User: The target is a DUF559 domain-containing protein from Sphingobacteriaceae.

Target sequence: MDSKSFRRLQRQEPTPAEMRMWSILRDRRFSGYKFRRQHSIGKYTVDFYCHRLKLVVEVDGKVHDELGQCFYDYERDQWLSSQGIIVVRYENEALLKWCENVTDDLLALIKDIESKE

Starting nanobody, numbered sequentially along the chain: QVQLQESGGGLVQAGGSLRLSCTTSGRTLSIKAMSWFRQAPGEEREFVGAIRTYGGFTYYADSVKGRFTISRDNAKNTFYLQMNSLKTEDTAVYYCAANERLAFRPGGGYDYWGQGTQVTVSS

Structure prediction before any mutation:
């Protein structure tokens, strides 16, 4: 068992920001969309995924200046994009203090995705 | 690396219009959101509005909603702030900012900032 898998087994609880995002995604305005938590796509696990929309929603923790972390996120986003998947990412503060703006952005994004089908 | 350069600031009469530009260069495809901020002398920096690069969704502070419009021109790697019905209270240095990771960040911790452009609205 690699260290990544071991850490995931030890972390079973969502963060407050992740709980807020889940609450947003369960709002009746999103009732036609099935989001899955901690979903695997290729070698990556994403926070929330809706297959119908090809949409990944990510809760970003603390932003790091470390080159390795920035490069990992860039590679992951590029690979997901190559699979036709749209990634939108929100920070903890946006979810905890600006949740209505996050909700509005998500609804607008979904509308835009559907208008191109 | 992303570089930002604002232009289009200047002196304008109250009730007039002005368009600011923010030209981006470098790794511009990595930009997820761009915002405009402003700062008047002796005041804290204030969020003006933002645009998400995918889909073009825009947000505005209440103080400018209905008067200011953010848009982009992908061919020119340029984001615009169209300011209409200007008031003396809009006098400030205007900054553009860019973010490579987050769709929405009104609180201002952006990855890249321009140098600012002065907008002065006279009565």
């Amino acid at each position: 068992m690699d260290s990544k898998s071991f850490r995931r087994l030890q972390r079973q609880e969502p963060t407050p920001a992740e709980m807020r995002m889940w609450s947003i995604l369960r709002d009746r305005r999103f009732s036609g969309y099935k989001f899955r938590r901690q979903h695997s796509i290729g070698k990556y696990t994403v926070d929330f995924y809706c297959h119908r929309l090809k949409l990944v929603v990510e809760v970003d923790g603390k932003v790091h200046d470390e080159l390795g972390q920035c490069f990992y996120d860039y590679e992951r986003d590029q690979w997901l994009s190559s699979q036709g998947i749209i990634v939108v990412r929100y920070e903890n503060e946006a979810l905890l203090k600006w949740c209505e703006n996050v909700t509005d952005d998500l609804l607008a994004l979904i509308k835009d995705i559907e208008s191109k089908e | 690396q992303v570089q930002l350069q604002e232009s289009g600031g200047g002196l304008v009469q109250a009730g007039g219009s002005l368009r600011l530009s923010c030209t981006t260069s470098g790794r511009t495809l990595s930009i997820k959101a761009m915002s405009w901020f402003r700062q008047a002398p002796g005041e804290e920096r204030e969020f003006v509005g933002a645009i998400r690069t995918y889909g073009g969704f825009t947000y505005y502070a209440d103080s400018v909603k209905g008067r200011f419009t953010i848009s982009r021109d992908n061919a020119k790697n340029t984001f615009y702030l169209q300011m209409n019905s200007l008031k003396t209270e809009d006098t400030a240095v205007y900054y553009c900012a860019a973010n490579e990771r987050l769709a929405f960040r009104p609180g201002g911790g952006y990855d890249y900032w321009g140098q600012g452009t002065q907008v002065t609205v006279s009565s």

Advisor: All structures and binding effects here come from computation rather than measurement.

User: In what direction, if any, does the binder mutation Phe104→Thr move binding?

Advisor: Downward, by prediction. This position lies in CDR3, but neither version has a reliable pose, so no contacts explain the drop. The starting nanobody remains the reference, the best design so far.

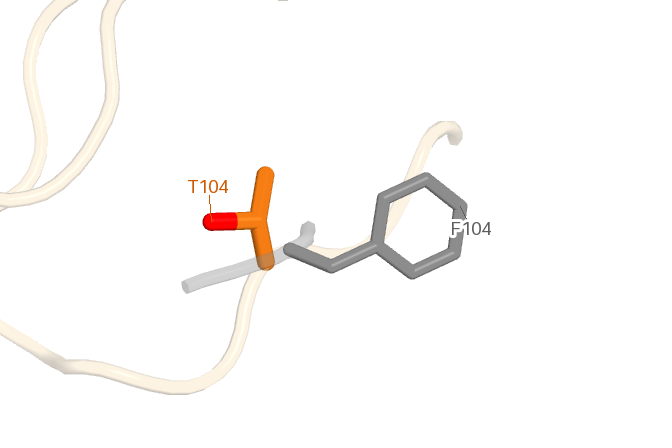
Phe104→Thr, with the old binder overlaid on the new pose, the old side chain gray and the new orange; target residues, otherwise blue, are too distant to appear. Only one of the repeated predictions is pictured each time, with dashes for its possible hydrogen bonds; the description keeps to bonds found in a majority of the models.

User: So if I introduce Arg52→Leu in CDR2, does binding go down?

Advisor: Yes, predicted binding drops. Again neither version can be placed confidently on the target, so the cause is unclear.

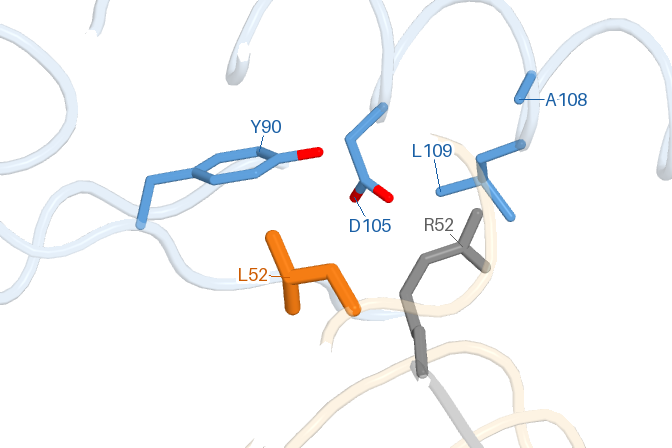
Arg52→Leu near target Tyr90, Asp105, Ala108 and Leu109.

User: Is Leu102→Tyr in CDR3 predicted to improve on the reference?

Advisor: Yes, it is an improvement, and it becomes the reference. A credible pose now emerges, with binder Tyr102 against target Asp60, Arg89, Tyr90 and Glu91. A hydroxyl-bearing ring may suit this polar patch better than leucine does.

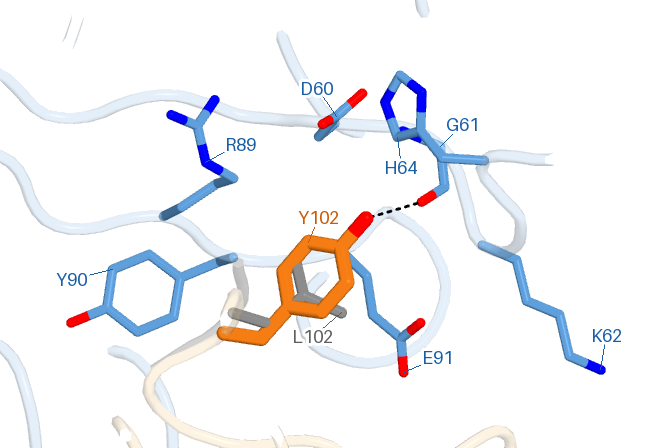
Leu102→Tyr beside target Asp60, Arg89, Tyr90 and Glu91.

User: Does Tyr102→Glu weaken or strengthen binding?

Advisor: It weakens predicted binding, and the pose becomes uncertain. Glutamate removes the ring and would bring negative charge near target Asp60 and Glu91, which probably repel it. The binder keeps Tyr102.

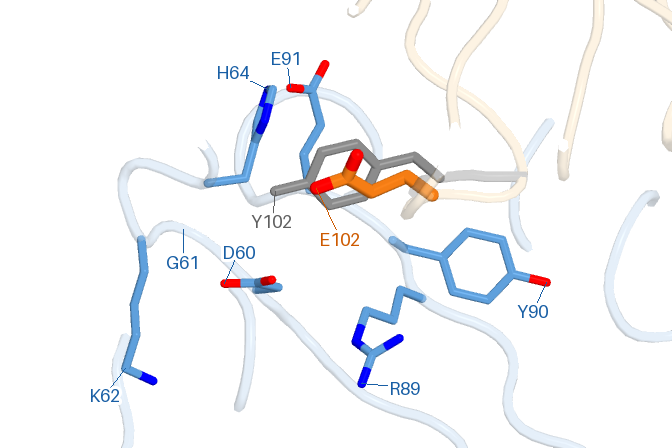
Tyr102→Glu beside target Asp60, Arg89, Tyr90 and Glu91.

User: Which way, if any, does Arg52→Lys move binding?

Advisor: Sharply downward, in the prediction. Binder Arg52 forms a salt bridge with target Asp105 and touches Leu109, while the lysine design has no dependable pose. Both side chains are positive, so charge alone cannot explain the loss.

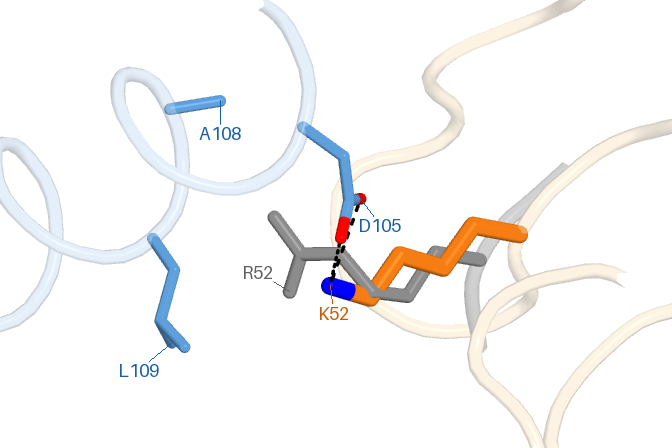
Arg52→Lys with target Asp105, Ala108 and Leu109.

User: If I introduce Phe57→Ile, Arg105→Ser and Pro106→Val together, does binding go down?

Advisor: No, it is predicted to hold about steady. In CDR2, Ile57 keeps contact with target Ala108 but loses Asp104 and Asp105. In CDR3, Ser105 replaces a salt bridge to target Glu91 with a hydrogen bond, and Val106 reaches target Glu93 as well as Trp98. Gains and losses may cancel, and the reference stays.

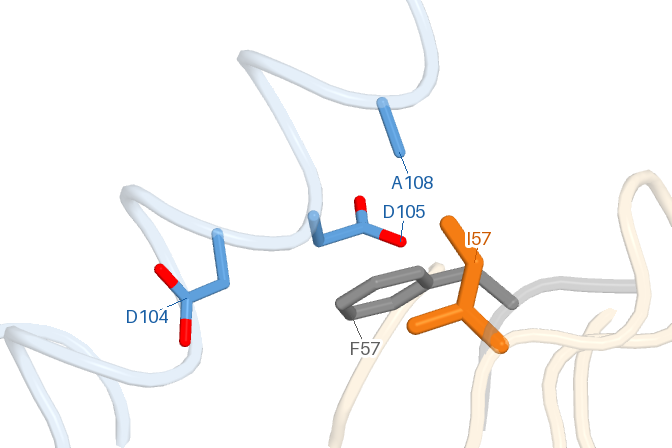
Phe57→Ile with target Asp104, Asp105 and Ala108.

User: Is the design with Tyr102→Leu, Phe104→Leu and Arg105→Gly a predicted improvement?

Advisor: No, it is a step backward, with no trustworthy pose. It gives up the binder's helpful Tyr102, the phenylalanine ring against target Ala94, Trp98, Asn101 and Val102, and the salt bridge to target Glu91. Losing the tyrosine plausibly contributes, but the three effects cannot be separated.

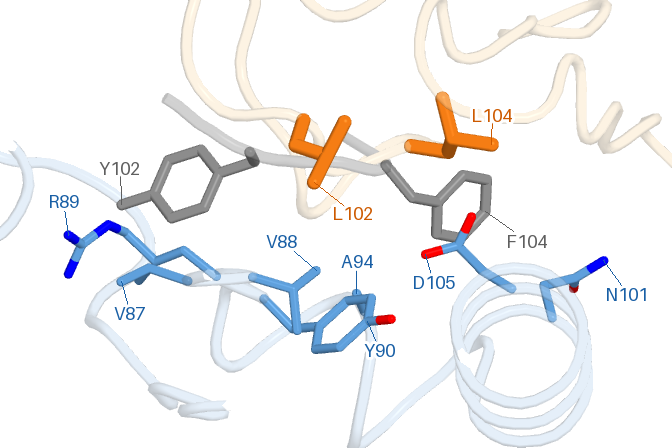
Tyr102→Leu and Phe104→Leu overlaid on the reference pose, near target Arg89, Tyr90, Ala94 and Asn101.

User: Does Phe57→Glu weaken or strengthen binding?

Advisor: It greatly weakens modelled binding and leaves the pose unresolved. Binder Phe57 rests against target Asp104, Asp105 and Ala108, so a carboxylate there would likely be repelled by the two aspartates.

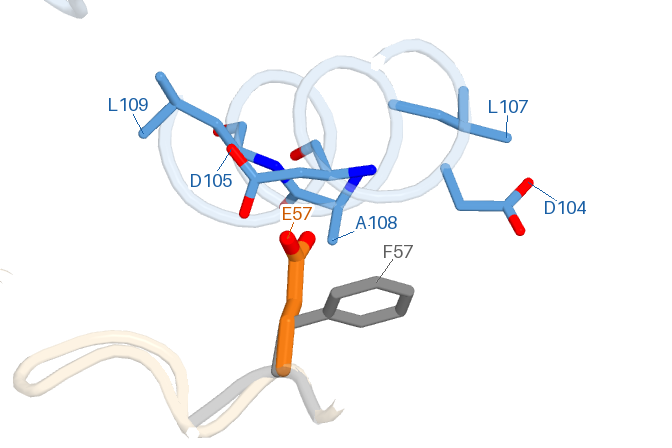
Phe57→Glu overlaid on the reference pose, near target Asp104, Asp105 and Ala108.

User: In what direction, if any, do Ala103→Gly, Phe104→Leu and Gly107→Ser move binding?

Advisor: Upward, by prediction, making this the reference. The pose shifts. Binder Gly103 only grazes the target, losing alanine's backbone hydrogen bond to Arg89. Binder Leu104 trades target Trp98 for Tyr90 and Asp105, and binder Ser107 hydrogen-bonds to target Glu91, where glycine merely brushed Glu93. Binder Tyr102 also gains target Ile86 and Val88, though binder Arg101 loses its salt bridge to target Asp60. CDR3 may be settling better along the target's strand, but no single mutation can take the credit.

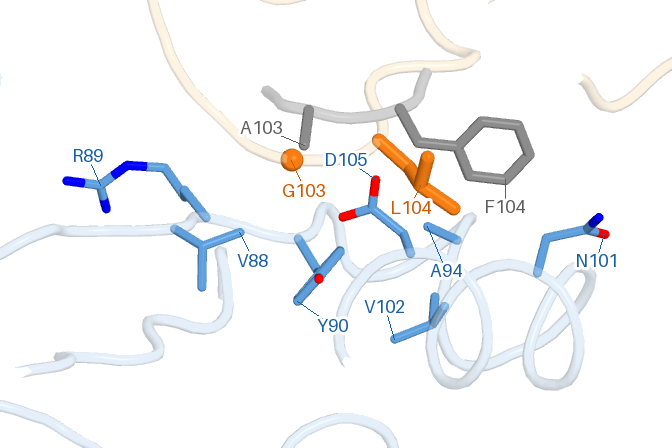
Phe104→Leu and Ala103→Gly with target Arg89, Tyr90, Ala94 and Val102.

User: So if I introduce Gly103→Leu, does binding go down?

Advisor: Yes, computed binding drops steeply, and no convincing pose remains. Binder Gly103 skims target Val88, Arg89, Tyr90 and Asp105. There may be too little room for leucine, or the loop may need a shape that a small residue allows.

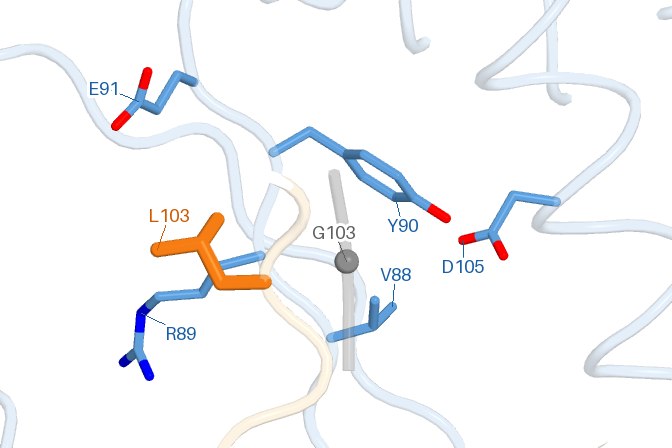
Gly103→Leu among target Val88, Arg89, Tyr90 and Asp105.

User: Is Arg105→Ser alone predicted to improve on the reference?

Advisor: Yes, and it is carried forward. In the shifted pose, binder Arg105 has no salt bridge to target Glu91 and sits near the positive Arg89. Serine keeps the Glu91 contact and probably relieves that repulsion. Binder Ser107 also gains a hydrogen bond to target Glu93, and the binder's Gly109 backbone gains one to Glu91.

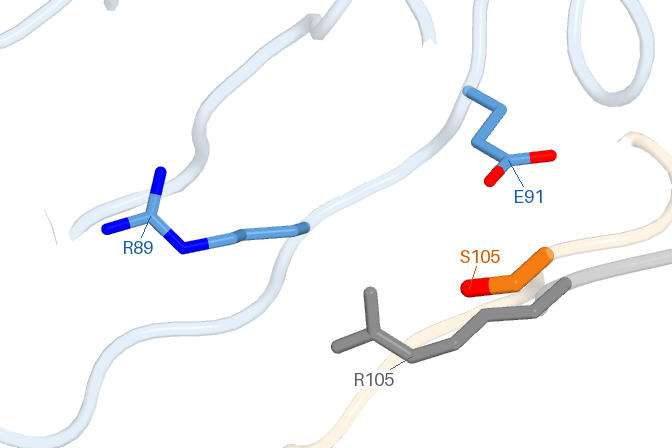
Arg105→Ser beside target Arg89 and Glu91.

User: Does Pro106→Val alone weaken or strengthen binding?

Advisor: It weakens binding in the model. Proline nestles against target Glu91, Glu93, Ala94 and Trp98. Valine gains a backbone hydrogen bond to Glu91 but loses Ala94, while binder Leu104 and Ser107 lose hydrogen bonds to target Glu91 and Glu93, respectively. Proline's rigidity may hold its neighbours in position.

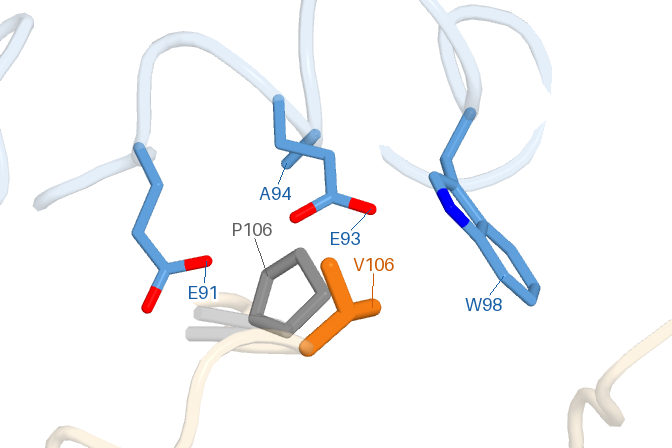
Pro106→Val with target Glu91, Glu93, Ala94 and Trp98.

User: Which way, if any, do Tyr54→Val, Phe57→Ile and Gly109→Asp move binding?

Advisor: Far downward, by prediction. In CDR2, Tyr54 hydrogen-bonds to target Asp105 and lies against Ala108 and Leu109, whereas valine meets only Asp112. Binder Ile57 still touches target Ala108. In CDR3, Asp109 loses glycine's backbone hydrogen bond to target Glu91 and puts a like charge nearby, and binder Leu104 loses its Glu91 bond too. Any of these could contribute.

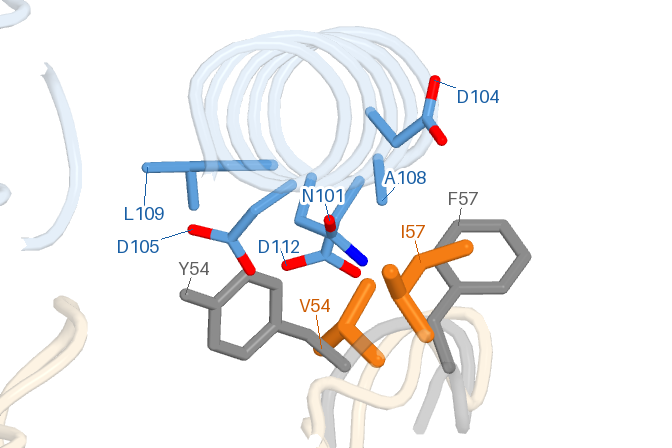
Tyr54→Val and Phe57→Ile near target Asp105, Ala108, Leu109 and Asp112.

User: If I introduce Tyr102→Glu, Ser105→Arg and Ser107→Arg, does binding go down?

Advisor: Yes, predicted binding falls heavily, with no reliable pose. A charge replaces the ring lying on target Ile86, Val88 and Leu109, arginine returns near target Arg89, and the binder loses Ser107, which hydrogen-bonds to target Glu91 and Glu93. Each is a plausible cost, but their shares are unknown.

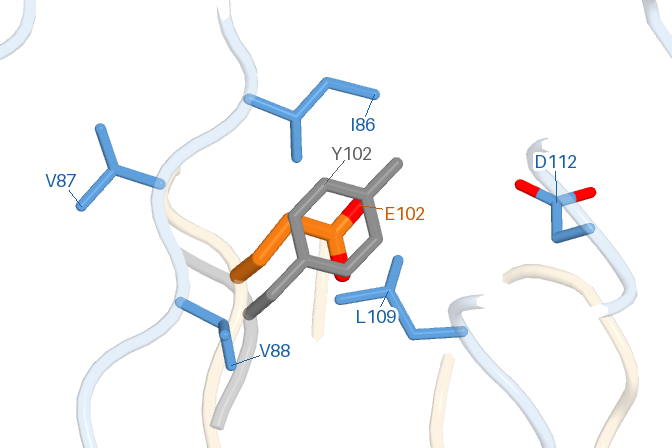
Tyr102→Glu beside target Ile86, Val88 and Leu109.

User: Is the design with Arg52→Ala, Tyr54→Val and Phe57→Ile a predicted improvement?

Advisor: Yes, and it becomes the reference. Binder Ala52 gives up the salt bridge to target Asp105, and binder Val54 again meets target Asp112. Binder Ile57 moves from target Ala108 to Asn101, Asp104 and Asp105, while the binder's Thr58 backbone gains a hydrogen bond to Asn101. The same valine and isoleucine fare much worse alongside Gly109→Asp, so that aspartate may be harmful, or trimming Arg52 may let CDR2 settle differently, or both.

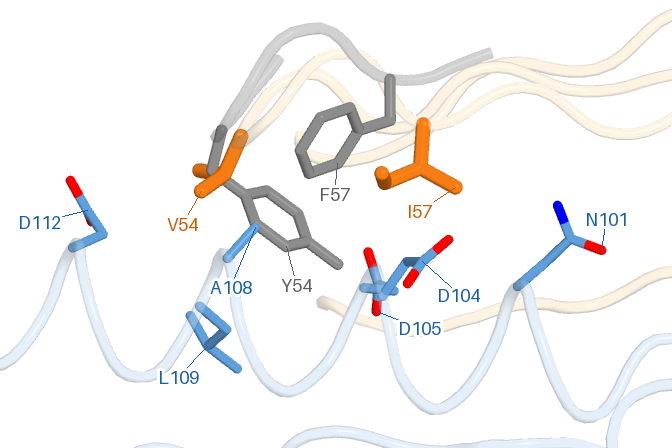
Tyr54→Val and Phe57→Ile near target Asn101, Asp104, Asp105 and Asp112.

User: Does Leu104→Phe weaken or strengthen binding?

Advisor: It weakens computed binding considerably. The ring reaches target Trp98 but loses leucine's contacts with Val102 and Asp105, along with both backbone hydrogen bonds to target Arg89 and Glu91. Its bulk probably pushes the loop away from that strand.

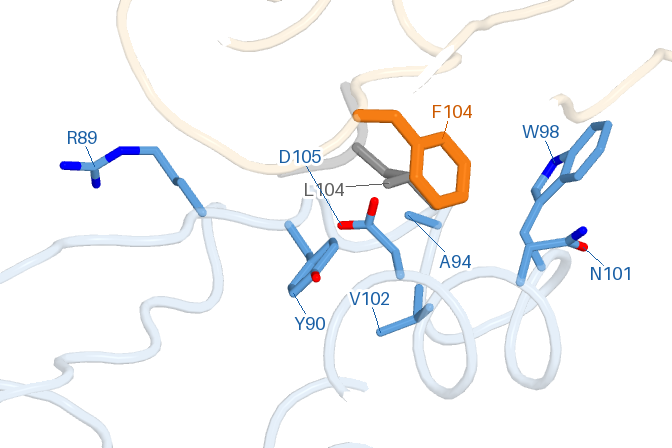
Leu104→Phe among target Tyr90, Ala94, Trp98 and Val102.

User: In what direction, if any, does Gly109→Trp move binding?

Advisor: Predicted binding stays about level. Tryptophan touches target Val63 and Cys70 but forfeits glycine's backbone hydrogen bond to target Glu91, perhaps an even trade. The reference keeps glycine.

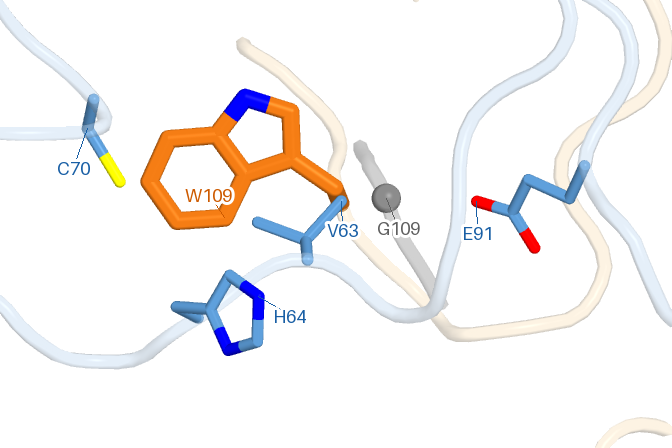
Gly109→Trp near target Val63, Cys70 and Glu91.

User: So if I introduce Pro106→Trp, does binding go down?

Advisor: Yes, it is expected to drop. Tryptophan keeps target Ala94 and Trp98 but exchanges Glu91 and Glu93 for Asn101 and Val102. The pose shifts, and binder Thr58 loses its hydrogen bond to target Asn101. Accommodating the large ring seems to disturb contacts beyond its own loop.

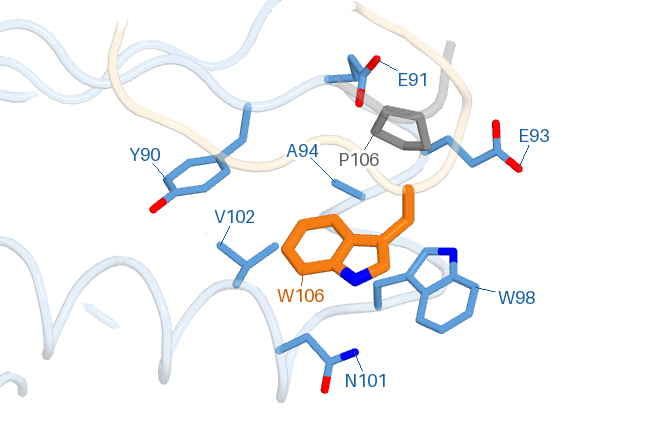
Pro106→Trp with target Ala94, Trp98, Asn101 and Val102.

User: Is Tyr102→Phe predicted to improve on the reference?

Advisor: No, it is a large step backward. Both rings lie against target Ile86, Val88 and Leu109, and both residues pair their backbone with target Arg89. The hydroxyl appears to matter, but the contacts do not show why.

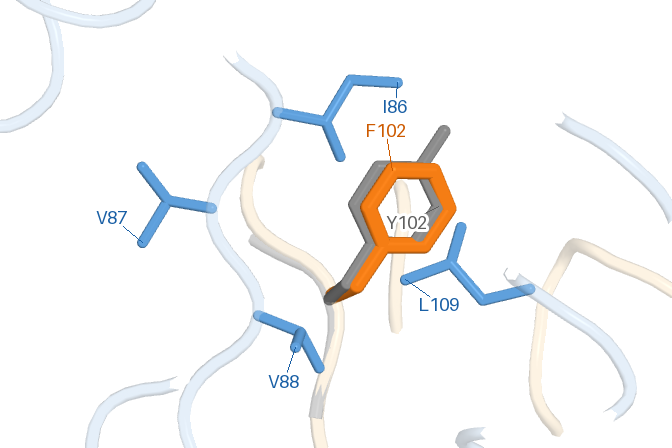
Tyr102→Phe beside target Ile86, Val88 and Leu109.

User: Which design is best overall, and what does this target want from a binder?

Advisor: The best carries Arg52→Ala, Tyr54→Val, Phe57→Ile, Leu102→Tyr, Ala103→Gly, Phe104→Leu, Arg105→Ser and Gly107→Ser. It has a confidently modelled interface and is predicted to bind far better than the starting nanobody.

Its sequence: QVQLQESGGGLVQAGGSLRLSCTTSGRTLSIKAMSWFRQAPGEEREFVGAIATVGGITYYADSVKGRFTISRDNAKNTFYLQMNSLKTEDTAVYYCAANERYGLSPSGGYDYWGQGTQVTVSS

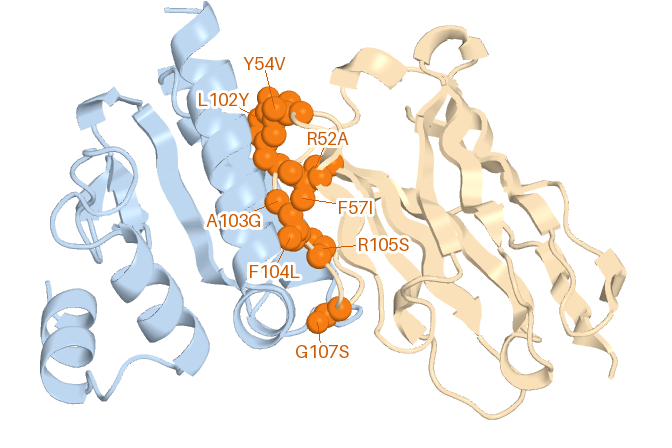
The final complex, with the target pale blue, the binder pale orange and the side chains that differ from the start as orange spheres.

The predictions favor a CDR3 that pairs its backbone with the target strand at Arg89 and Glu91. On the binder, that means tyrosine at 102 against target Ile86, Val88 and Leu109, a small residue at 103, and leucine at 104 against target Tyr90, Ala94 and Val102. They also favor a neutral serine at binder position 105, proline at 106, and serine at 107 to hydrogen-bond with target Glu91 and Glu93.

In CDR2, they favor Ala52, Val54 and Ile57 as a set, facing the target's acidic helix, while binder Phe47, Tyr59 and Tyr60 engage target Trp98. On the binder, they disfavor glutamate at 57 or 102, arginine at 105 in this pose, extra bulk at 103, 104 or 106, and even the removal of Tyr102's hydroxyl.